A phenylalanine at the end of a helix, just ahead of two glycines, stands out on the target surface, offering an aromatic ring beside accessible backbone. The target is a Card1-like endonuclease domain-containing protein from Helicobacter pylori.

Target sequence: MIKQNGIIDEKSLEKIKERKNLSNLLYEHRARIIPLYKRINDSHAKSETINICENNLKLFYKNHQVCVNIDGKEIKLRYSEDEDDFRKYIIGGWFEEYIYCELLELLDKQVIYDLRLNMILGVENTNAAQGDKHPIYAELDIAFSDGKNLYVVECKSGELKNKGVLTTLSTNTQIFGGANAKCILISIDGNLGQGLQEKVKILNIKFIFKDFKKILRIISITLGVDKLWRGVFITQTAFS

The starting minibinder, of 65 residues: MVKVVKIKAKDKRSKKKWRTQYAILIDPKKTSDEEKRKIYLKLRKETDGFPFFTNSPELQKLAEK

Predicted complex (target, then binder):
């Protein structure tokens, strides 16, 4: 139903909303899910289905049916996408969706615009001989606009192993948004090593590691997306 | 001077084709918020995506062609 979510279509938005409770459950029990990432990912290489049952945790995918039961709290849902897509969801995509769902509230209130999830950016190929093959320069977890600047959000639920991820995030953000673009790292793991802490500081990345709902609201106020933009769209949302 | 540069964007989650995303090259020291607002609203009305403002050297190079 959100008409200003940019490129993401209504069917994709419906799927994200349908599994919102699962994303919330995974966040609640993130300390148990995150250690399973390697095992779940490795099962793909072994052509094994996702089937985990141990320590009061059940996690299954079969024939577009998902069951997750953690300490007696059970979610069953129809998962319209295939097992490979569910695997990507369970090893990290759920956290991107968790943060995206929080940002949807800001989009609905017209605090932000053009909210996009998993966006691929390329430069237009003007050479007709290459057709529709545009060079890919970036894949962004979350992007949005405040009507002035581009904001890029990287969501990390697992271990931040590769220091190059931060450089790539900053470089891609500046290639498309310029020096004024805003670069945000939202991470479940707040324990960055000294080298990563310095890189975050040097690259001018806003690092967020807890109280995500509160911090995202504080970010919306700091963004300066003000009543001027809300006045243009007042009929779509309640005006505070 | 204000210039509009086209870049391509694609939603990884959907089968939709590449779409144009508009970048608006500005000198941030010389462009008022009122000017930004007018340009943004015009392009948003004419496109199905949000333009954004930038001073990116790479996109500036593309616009000079």
């Amino acid at each position: 139903m959100i008409k200003q979510n940019g490129i993401i279509d209504e069917k994709s938005l419906e799927k994200i909303k349908e599994r919102k409770n699962l994303s919330n459950l995974l966040y609640e029990h993130r300390a148990r899910i995150i250690p399973l990432y390697k095992r779940i990912n490795d099962s793909h290489a072994k052509s094994e289905t996702i089937n985990i049952c141990e320590n009061n945790l059940k996690l299954f995918y079969k024939n577009h049916q998902v069951c997750v039961n953690i300490d007696g709290k059970e979610i069953k849902l129809r998962y319209s996408e295939d097992e490979d897509d569910f695997r990507k969801y369970i090893i990290g995509g759920w956290f991107e969706e968790y943060i995206y769902c929080e940002l949807l509230e800001l989009l609905d209130k017209q605090v932000i615009y053009d909210l996009r999830l998993n966006m691929i950016l390329g430069v237009e190929n003007t050479n007709a001989a290459q057709g529709d093959k545009h060079p890919i320069y970036a894949e962004l977890d979350i992007a949005f606009s405040d009507g002035k600047n581009l904001y890029v959000v990287e969501c990390k639920s697992g271990e931040l192993k590769n220091k190059g991820v931060l450089t790539t995030l900053s470089t891609n953000t500046q290639i498309f948004g310029g020096a004024n673009a805003k670069c945000i790292l939202i991470s479940i793991d707040g324990n960055l090593g000294q080298g990563l802490q310095e890189k975050v500081k040097i690259l001018n990345i806003k690092f967020i590691f807890k109280d995500f709902k509160k911090i995202l609201r504080i970010i919306s106020i700091t963004l300066g997306v003000d009543k001027l933009w809300r006045g243009v769209f007042i009929t779509q949302t309640a005006f505070s | 001077m204000v210039k509009v540069v086209k870049i391509k964007a694609k939603d990884k989650r959907s089968k939709k084709k590449w779409r144009t995303q508009y970048a608006i090259l500005i000198d941030p020291k010389k462009t008022s918020d009122e000017e930004k607002r007018k340009i943004y609203l015009k392009l948003r009305k004419e496109t199905d995506g949000f333009p954004f403002f930038t001073n990116s050297p790479e996109l500036q190079k593309l616009a000079e062609k």

All structures and outcomes here were predicted by computation, and none was measured. The starting design, the first lead, covered that phenylalanine, target Phe176, and paired its first strand with a target strand.

## Candidate 1: Lys10→Gly/Leu41→Ile

Binder Lys10, in the first strand, made a backbone hydrogen bond with target Ile120; Leu41, in the first helix, had no lasting contact. The candidate came out level in the prediction and was set aside. Gly10 kept the bond, which needs no side chain, and Ile41 reached target Val232 without evident benefit.

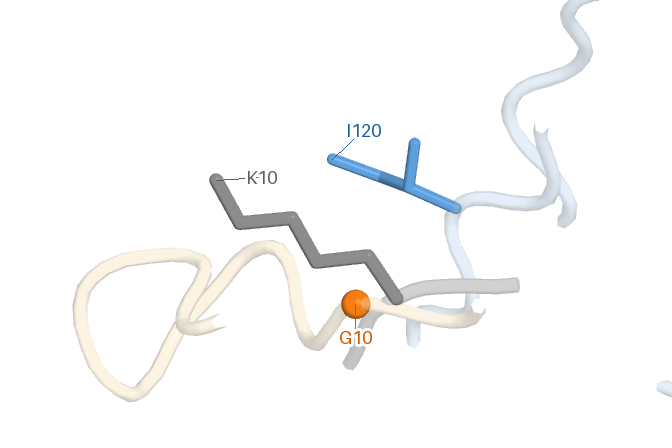
Lys10→Gly beside target Ile120, with old side chains gray, new ones orange and target residues blue. Each close-up shows one of several predicted models, with close polar atoms joined by dashes; some don't hold up in repeat predictions, and the text doesn't count them.

## Candidate 2: Arg19→Val/Phe50→Arg

Binder Arg19, in the second strand, lay against target Ile7, and the binder's loop residue Phe50 against target Asp114. The prediction put this pair behind the current lead. The variant could not be placed reliably on the target, so no contacts explain the result.

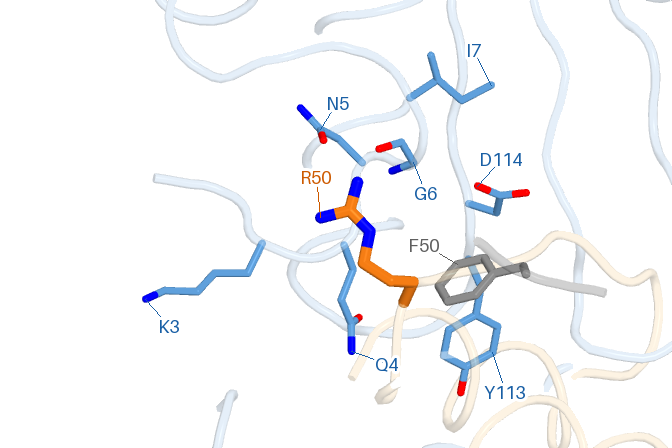
Phe50→Arg, overlaid on the earlier design's pose, near target Tyr113, Asp114 and Lys3 through Ile7.

## Candidate 3: Pro51→Leu/Phe53→Asn

In the binder's third strand, Pro51 had no stable contact, while Phe53 rested on target Gly147 and Lys148. This candidate came out far ahead in the prediction and became the current lead. Asn53 hydrogen-bonded to the backbone of target Gly147, as did binder Arg37, while Leu51 only grazed the target. A small amide probably suits this loop, and replacing proline frees a backbone NH, but the two contributions were not separated here.

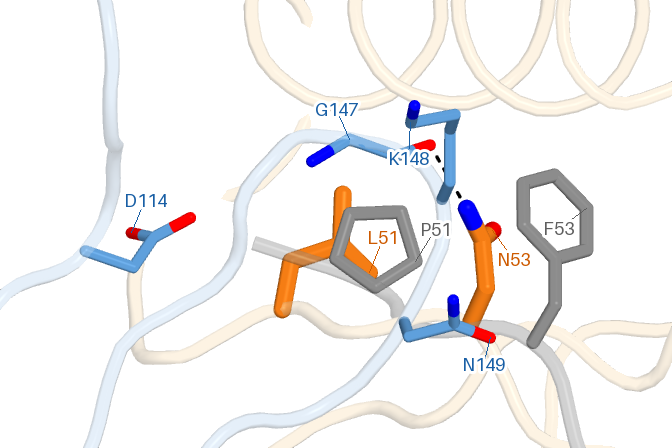
Pro51→Leu/Phe53→Asn with target Asp114, Gly147, Lys148 and Asn149.

## Candidate 4: Leu59→Gly

Leu59, in the binder's second helix, sat against target Phe176. Glycine came out far behind in the prediction. It merely brushed target Ile175, and binder Phe50, Phe52 and Asn53 each lost a contact. The change probably removed hydrophobic cover from the ring and loosened the helix.

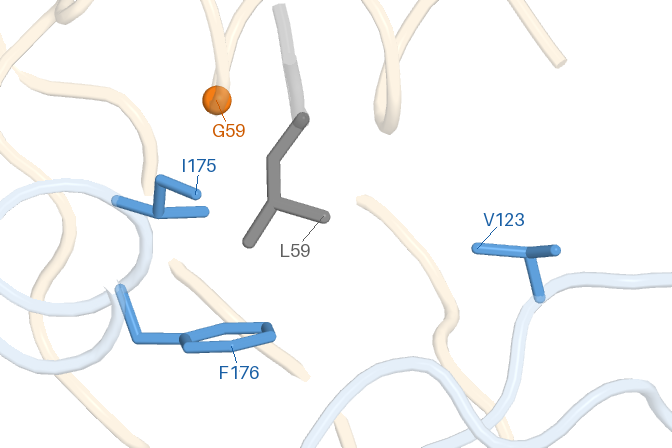
Leu59→Gly with target Val123, Ile175 and Phe176.

## Candidate 5: Ile7→His/Thr20→Tyr

Binder Ile7, in the first strand, lightly touched target Leu121 and Gly122; Thr20, in the second, had no regular partner. Together the changes fell far behind in the prediction. His7 made only glancing contacts and Tyr20 no steady ones, yet the binder shifted on the target. Its own packing may have been disturbed.

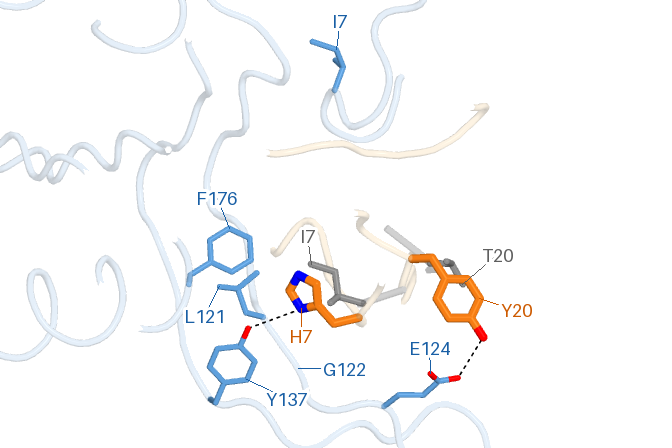
Ile7→His/Thr20→Tyr with target residues including Leu121, Gly122 and Tyr137.

## Candidate 6: Thr20→Tyr/Asn55→Gln

Binder Thr20 made no consistent contact, whereas Asn55, in a loop, hydrogen-bonded to the backbone of target Ala179. The candidate came out behind in the prediction. Gln55 leaned on target Asn180 instead, suggesting that the longer amide overshot its partner. Tyr20, still without a contact, may also have been costly.

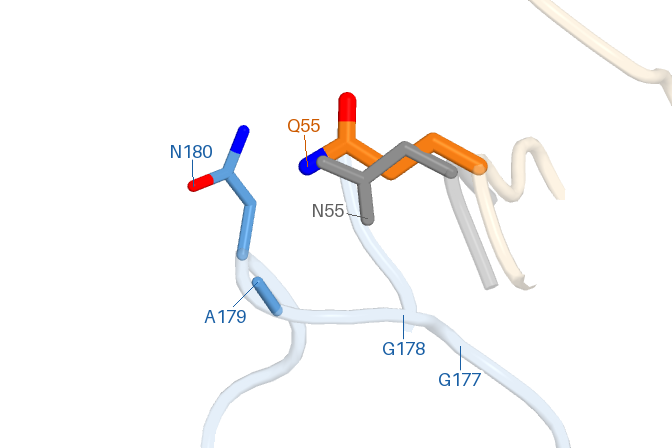
Asn55→Gln beside target Gly177 through Asn180.

## Candidate 7: Ala9→Phe/Glu58→Met

Ala9, in the binder's first strand, touched target Met119, and Glu58, in its second helix, skimmed target Gln174 and Ile175. The predicted result was about even, and the current lead stayed. Phe9 kept the same partner, while Met58 met target Val123, Ile136 and Ile175. The added hydrophobic contact brought no apparent gain.

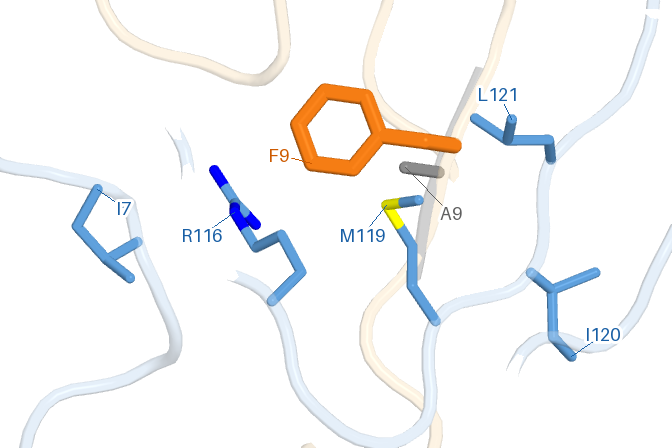
Ala9→Phe with target Ile7, Arg116 and Met119 through Leu121.

## Candidate 8: Leu51→Asp

Binder Leu51 lay just within reach of target Asp114 and Ser145. Aspartate left the design behind in the prediction. Its carboxylate sat near that of target Asp114, making charge repulsion the likely cause.

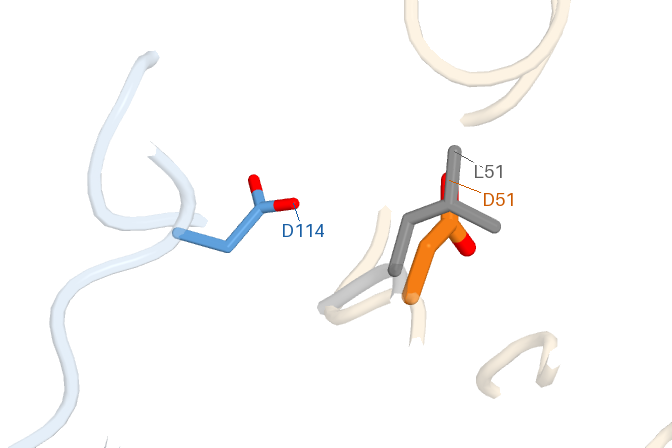
Leu51→Asp beside target Asp114.

## Candidate 9: Thr54→Ser/Leu62→Tyr

Binder Thr54, in the third strand, hydrogen-bonded to the backbone of target Phe176 and Gly177; Leu62, in the second helix, touched target Val123. The pair finished level in the prediction and was not kept. Ser54 retained the first bond and Tyr62 the same neighbour, suggesting some tolerance at both positions.

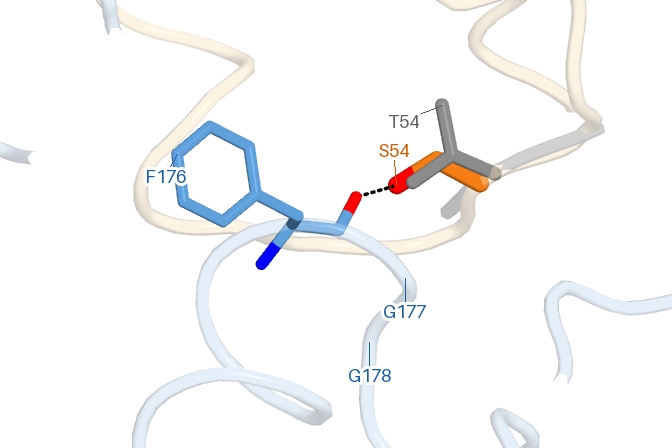
Thr54→Ser with target Phe176, Gly177 and Gly178.

## Candidate 10: Asp33→Ala/Asn53→Phe

Binder Asp33, in the first helix, and Asn53 both touched target Lys148, and Asn53 bonded to the backbone of target Gly147. In the prediction, this candidate came out far behind. Ala33 lost contact, Phe53 lay on the loop without a hydrogen bond, and binder Arg37 lost its bonds to target Asp146 and Gly147. Losing this polar network probably mattered, though either change could have contributed.

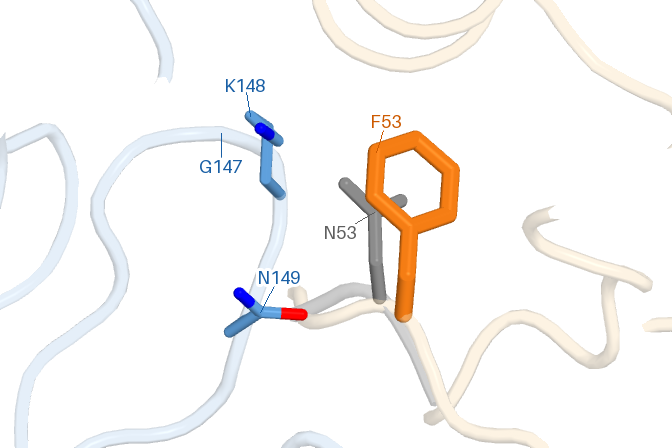
Asn53→Phe with target Gly147, Lys148 and Asn149.

## Candidate 11: Lys10→Tyr/Leu62→Asn

Binder Lys10 paired with target Ile120, and binder Leu62 rested on target Val123. The prediction was roughly a tie, leaving the current lead in place. Both contacts survived, and Asn62 added a bond to the backbone of target Glu124. With glycine, lysine and tyrosine all tolerated, position 10 seemed to work through its backbone.

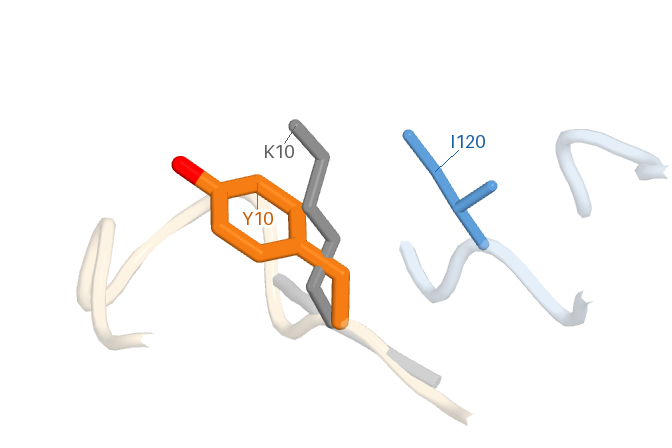
Lys10→Tyr beside target Ile120.

## Candidate 12: Phe50→Glu

In the current lead, binder Phe50 nestled among target Asp114, Arg116, Met119, Leu121 and Leu150. Glutamate came out far behind in the prediction. It held none of these contacts, and binder Phe52 left target Phe176. A carboxylate was probably a poor match for a largely hydrophobic patch edged by an aspartate.

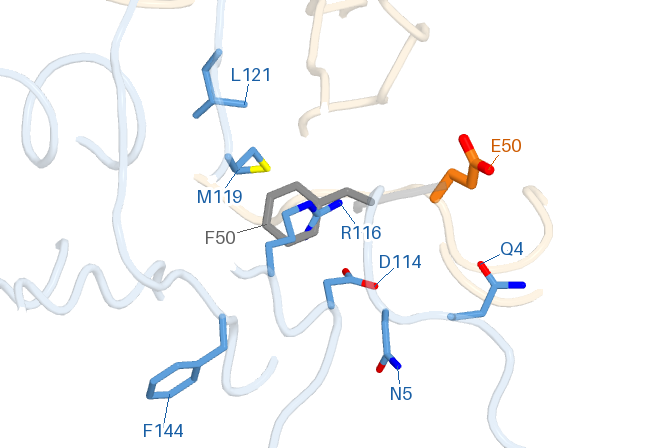
Phe50→Glu with target residues including Asp114, Arg116, Met119 and Leu121.

## Candidate 13: Lys17→Leu

Lys17, in a binder loop, had no persistent target contact. The change came out level in the prediction and was dropped. Leu17 found no partner either, as expected for a position outside the interface.

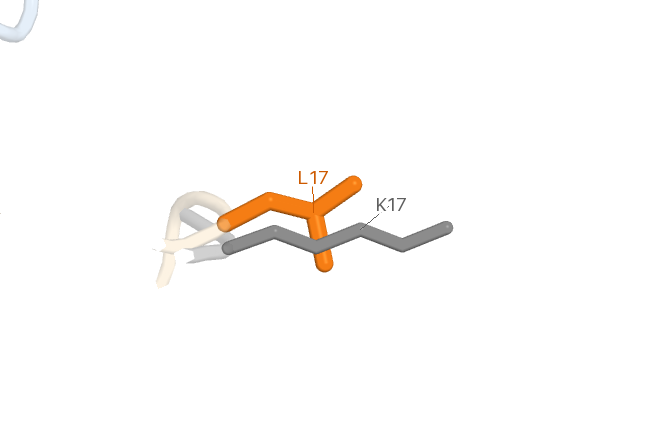
Lys17→Leu, with no target residue near enough to draw.

## Candidate 14: Asp11→Ser

Asp11, ending the binder's first strand, brushed target Ile8, Ser12 and Asn118. Serine came out ahead in the prediction and was carried forward. Ser11 itself made only faint contacts, but binder Arg13 settled against target Glu97, Gly49 bonded to target Arg116, and Phe50 reached target Ala143. Removing the charge may have eased the overall fit.

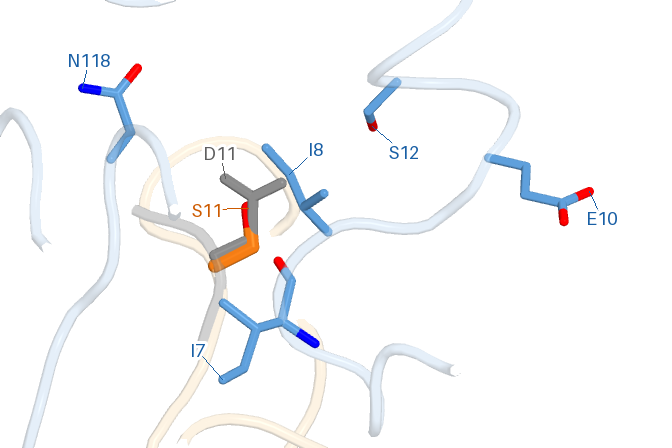
Asp11→Ser with target Ile7, Ile8, Glu10, Ser12 and Asn118.

## Candidate 15: Asn53→Met/Glu58→Ile

Binder Asn53 bonded to the backbone of target Gly147, while binder Glu58 grazed target Ile175. The prediction placed the pair behind the current lead. Met53 lay against target Lys148 and Ile58 against target Ile175, but positions 53 and 37 of the binder both lost their bonds to target Gly147, a plausible source of the setback.

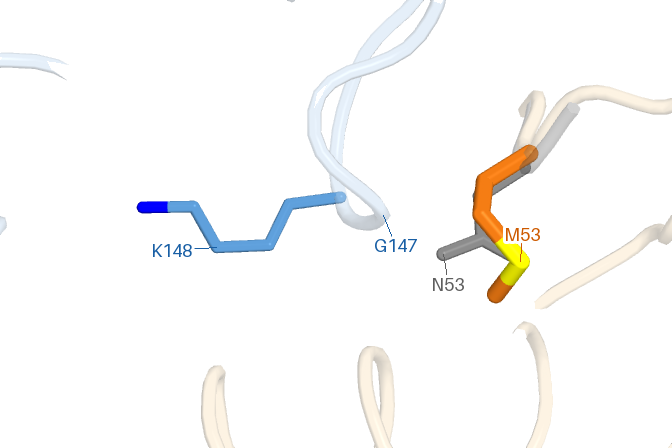
Asn53→Met with target Gly147 and Lys148.

## Candidate 16: Glu58→Ile

Binder Glu58, at the fringe of target Ile175, was now changed alone. It came out level in the prediction, so glutamate stayed. Ile58 again made closer contact with that residue, and its neutrality pointed to Asn53→Met as the previous candidate's liability.

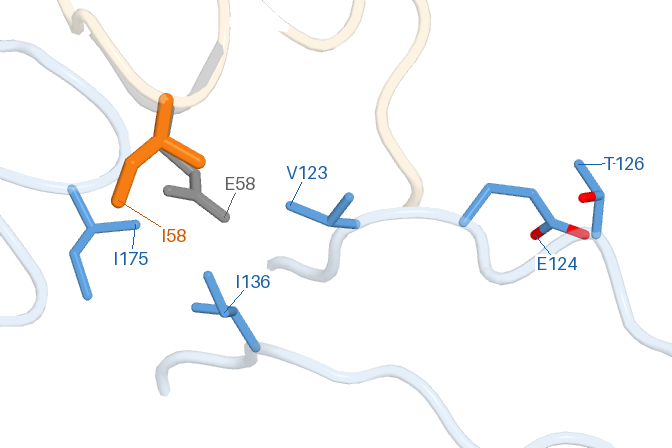
Glu58→Ile with target residues including Val123, Ile136 and Ile175.

## Candidate 17: Arg19→Val/Asn55→Asp

Binder Arg19 skimmed target Asn5 and Gly6, and binder Asn55 bonded to the backbone of target Ala179. This candidate came out ahead in the prediction and became the current lead. Val19 remained peripheral, while Asp55 kept the bond, added one to target Asn180 and touched target Gly178. Aspartate, which matches asparagine's reach, may suit this loop better, but neither change was tried alone.

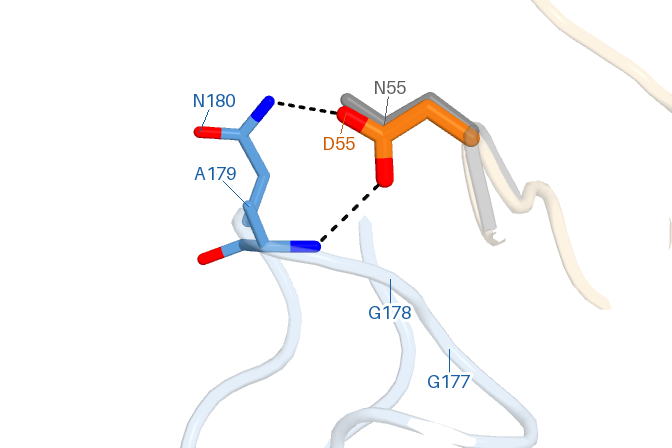
Asn55→Asp beside target Gly177 through Asn180.

## The final design and what the target favors

The best design overall: MVKVVKIKAKSKRSKKKWVTQYAILIDPKKTSDEEKRKIYLKLRKETDGFLFNTDSPELQKLAEK

It carried Asp11→Ser/Arg19→Val/Pro51→Leu/Phe53→Asn/Asn55→Asp and came out far ahead of the start in the prediction, with a confidently modelled interface.

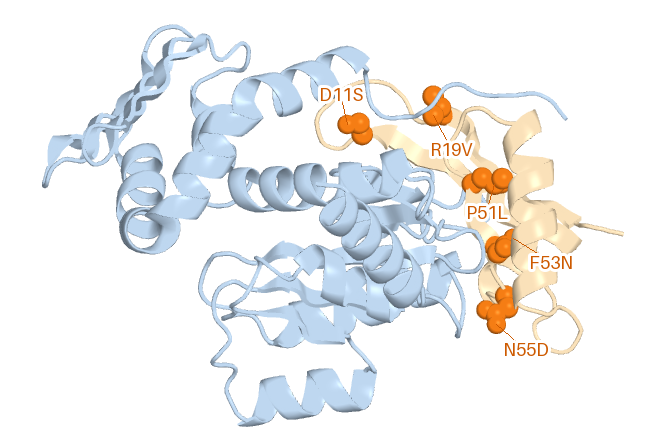
The final complex, with the target pale blue, the binder pale orange and side chains that differ from the start as orange spheres.

The predictions favor a binder with hydrophobic anchors: Phe50 in the patch around target Met119, Leu121 and Leu150, and Leu59 alongside Phe52 on target Phe176. Around these, they favor short polar side chains that bond to target backbone: asparagine at binder position 53, threonine or serine at 54, and aspartate at 55, which arrived together with Val19. Binder positions 8, 10 and 12 pair with the target through their backbones. Serine is preferred to aspartate at 11, and leucine to aspartate at 51.

They disfavor charge at binder position 50, an acid at 51, bulky nonpolar residues at 53 and glycine at 59. His7, Tyr20 and Gln55 are suspect, though seen only in paired changes. The substitutions tried at 9, 10, 17, 41, 58 and 62 offered no gain in predicted binding, even where they added contacts.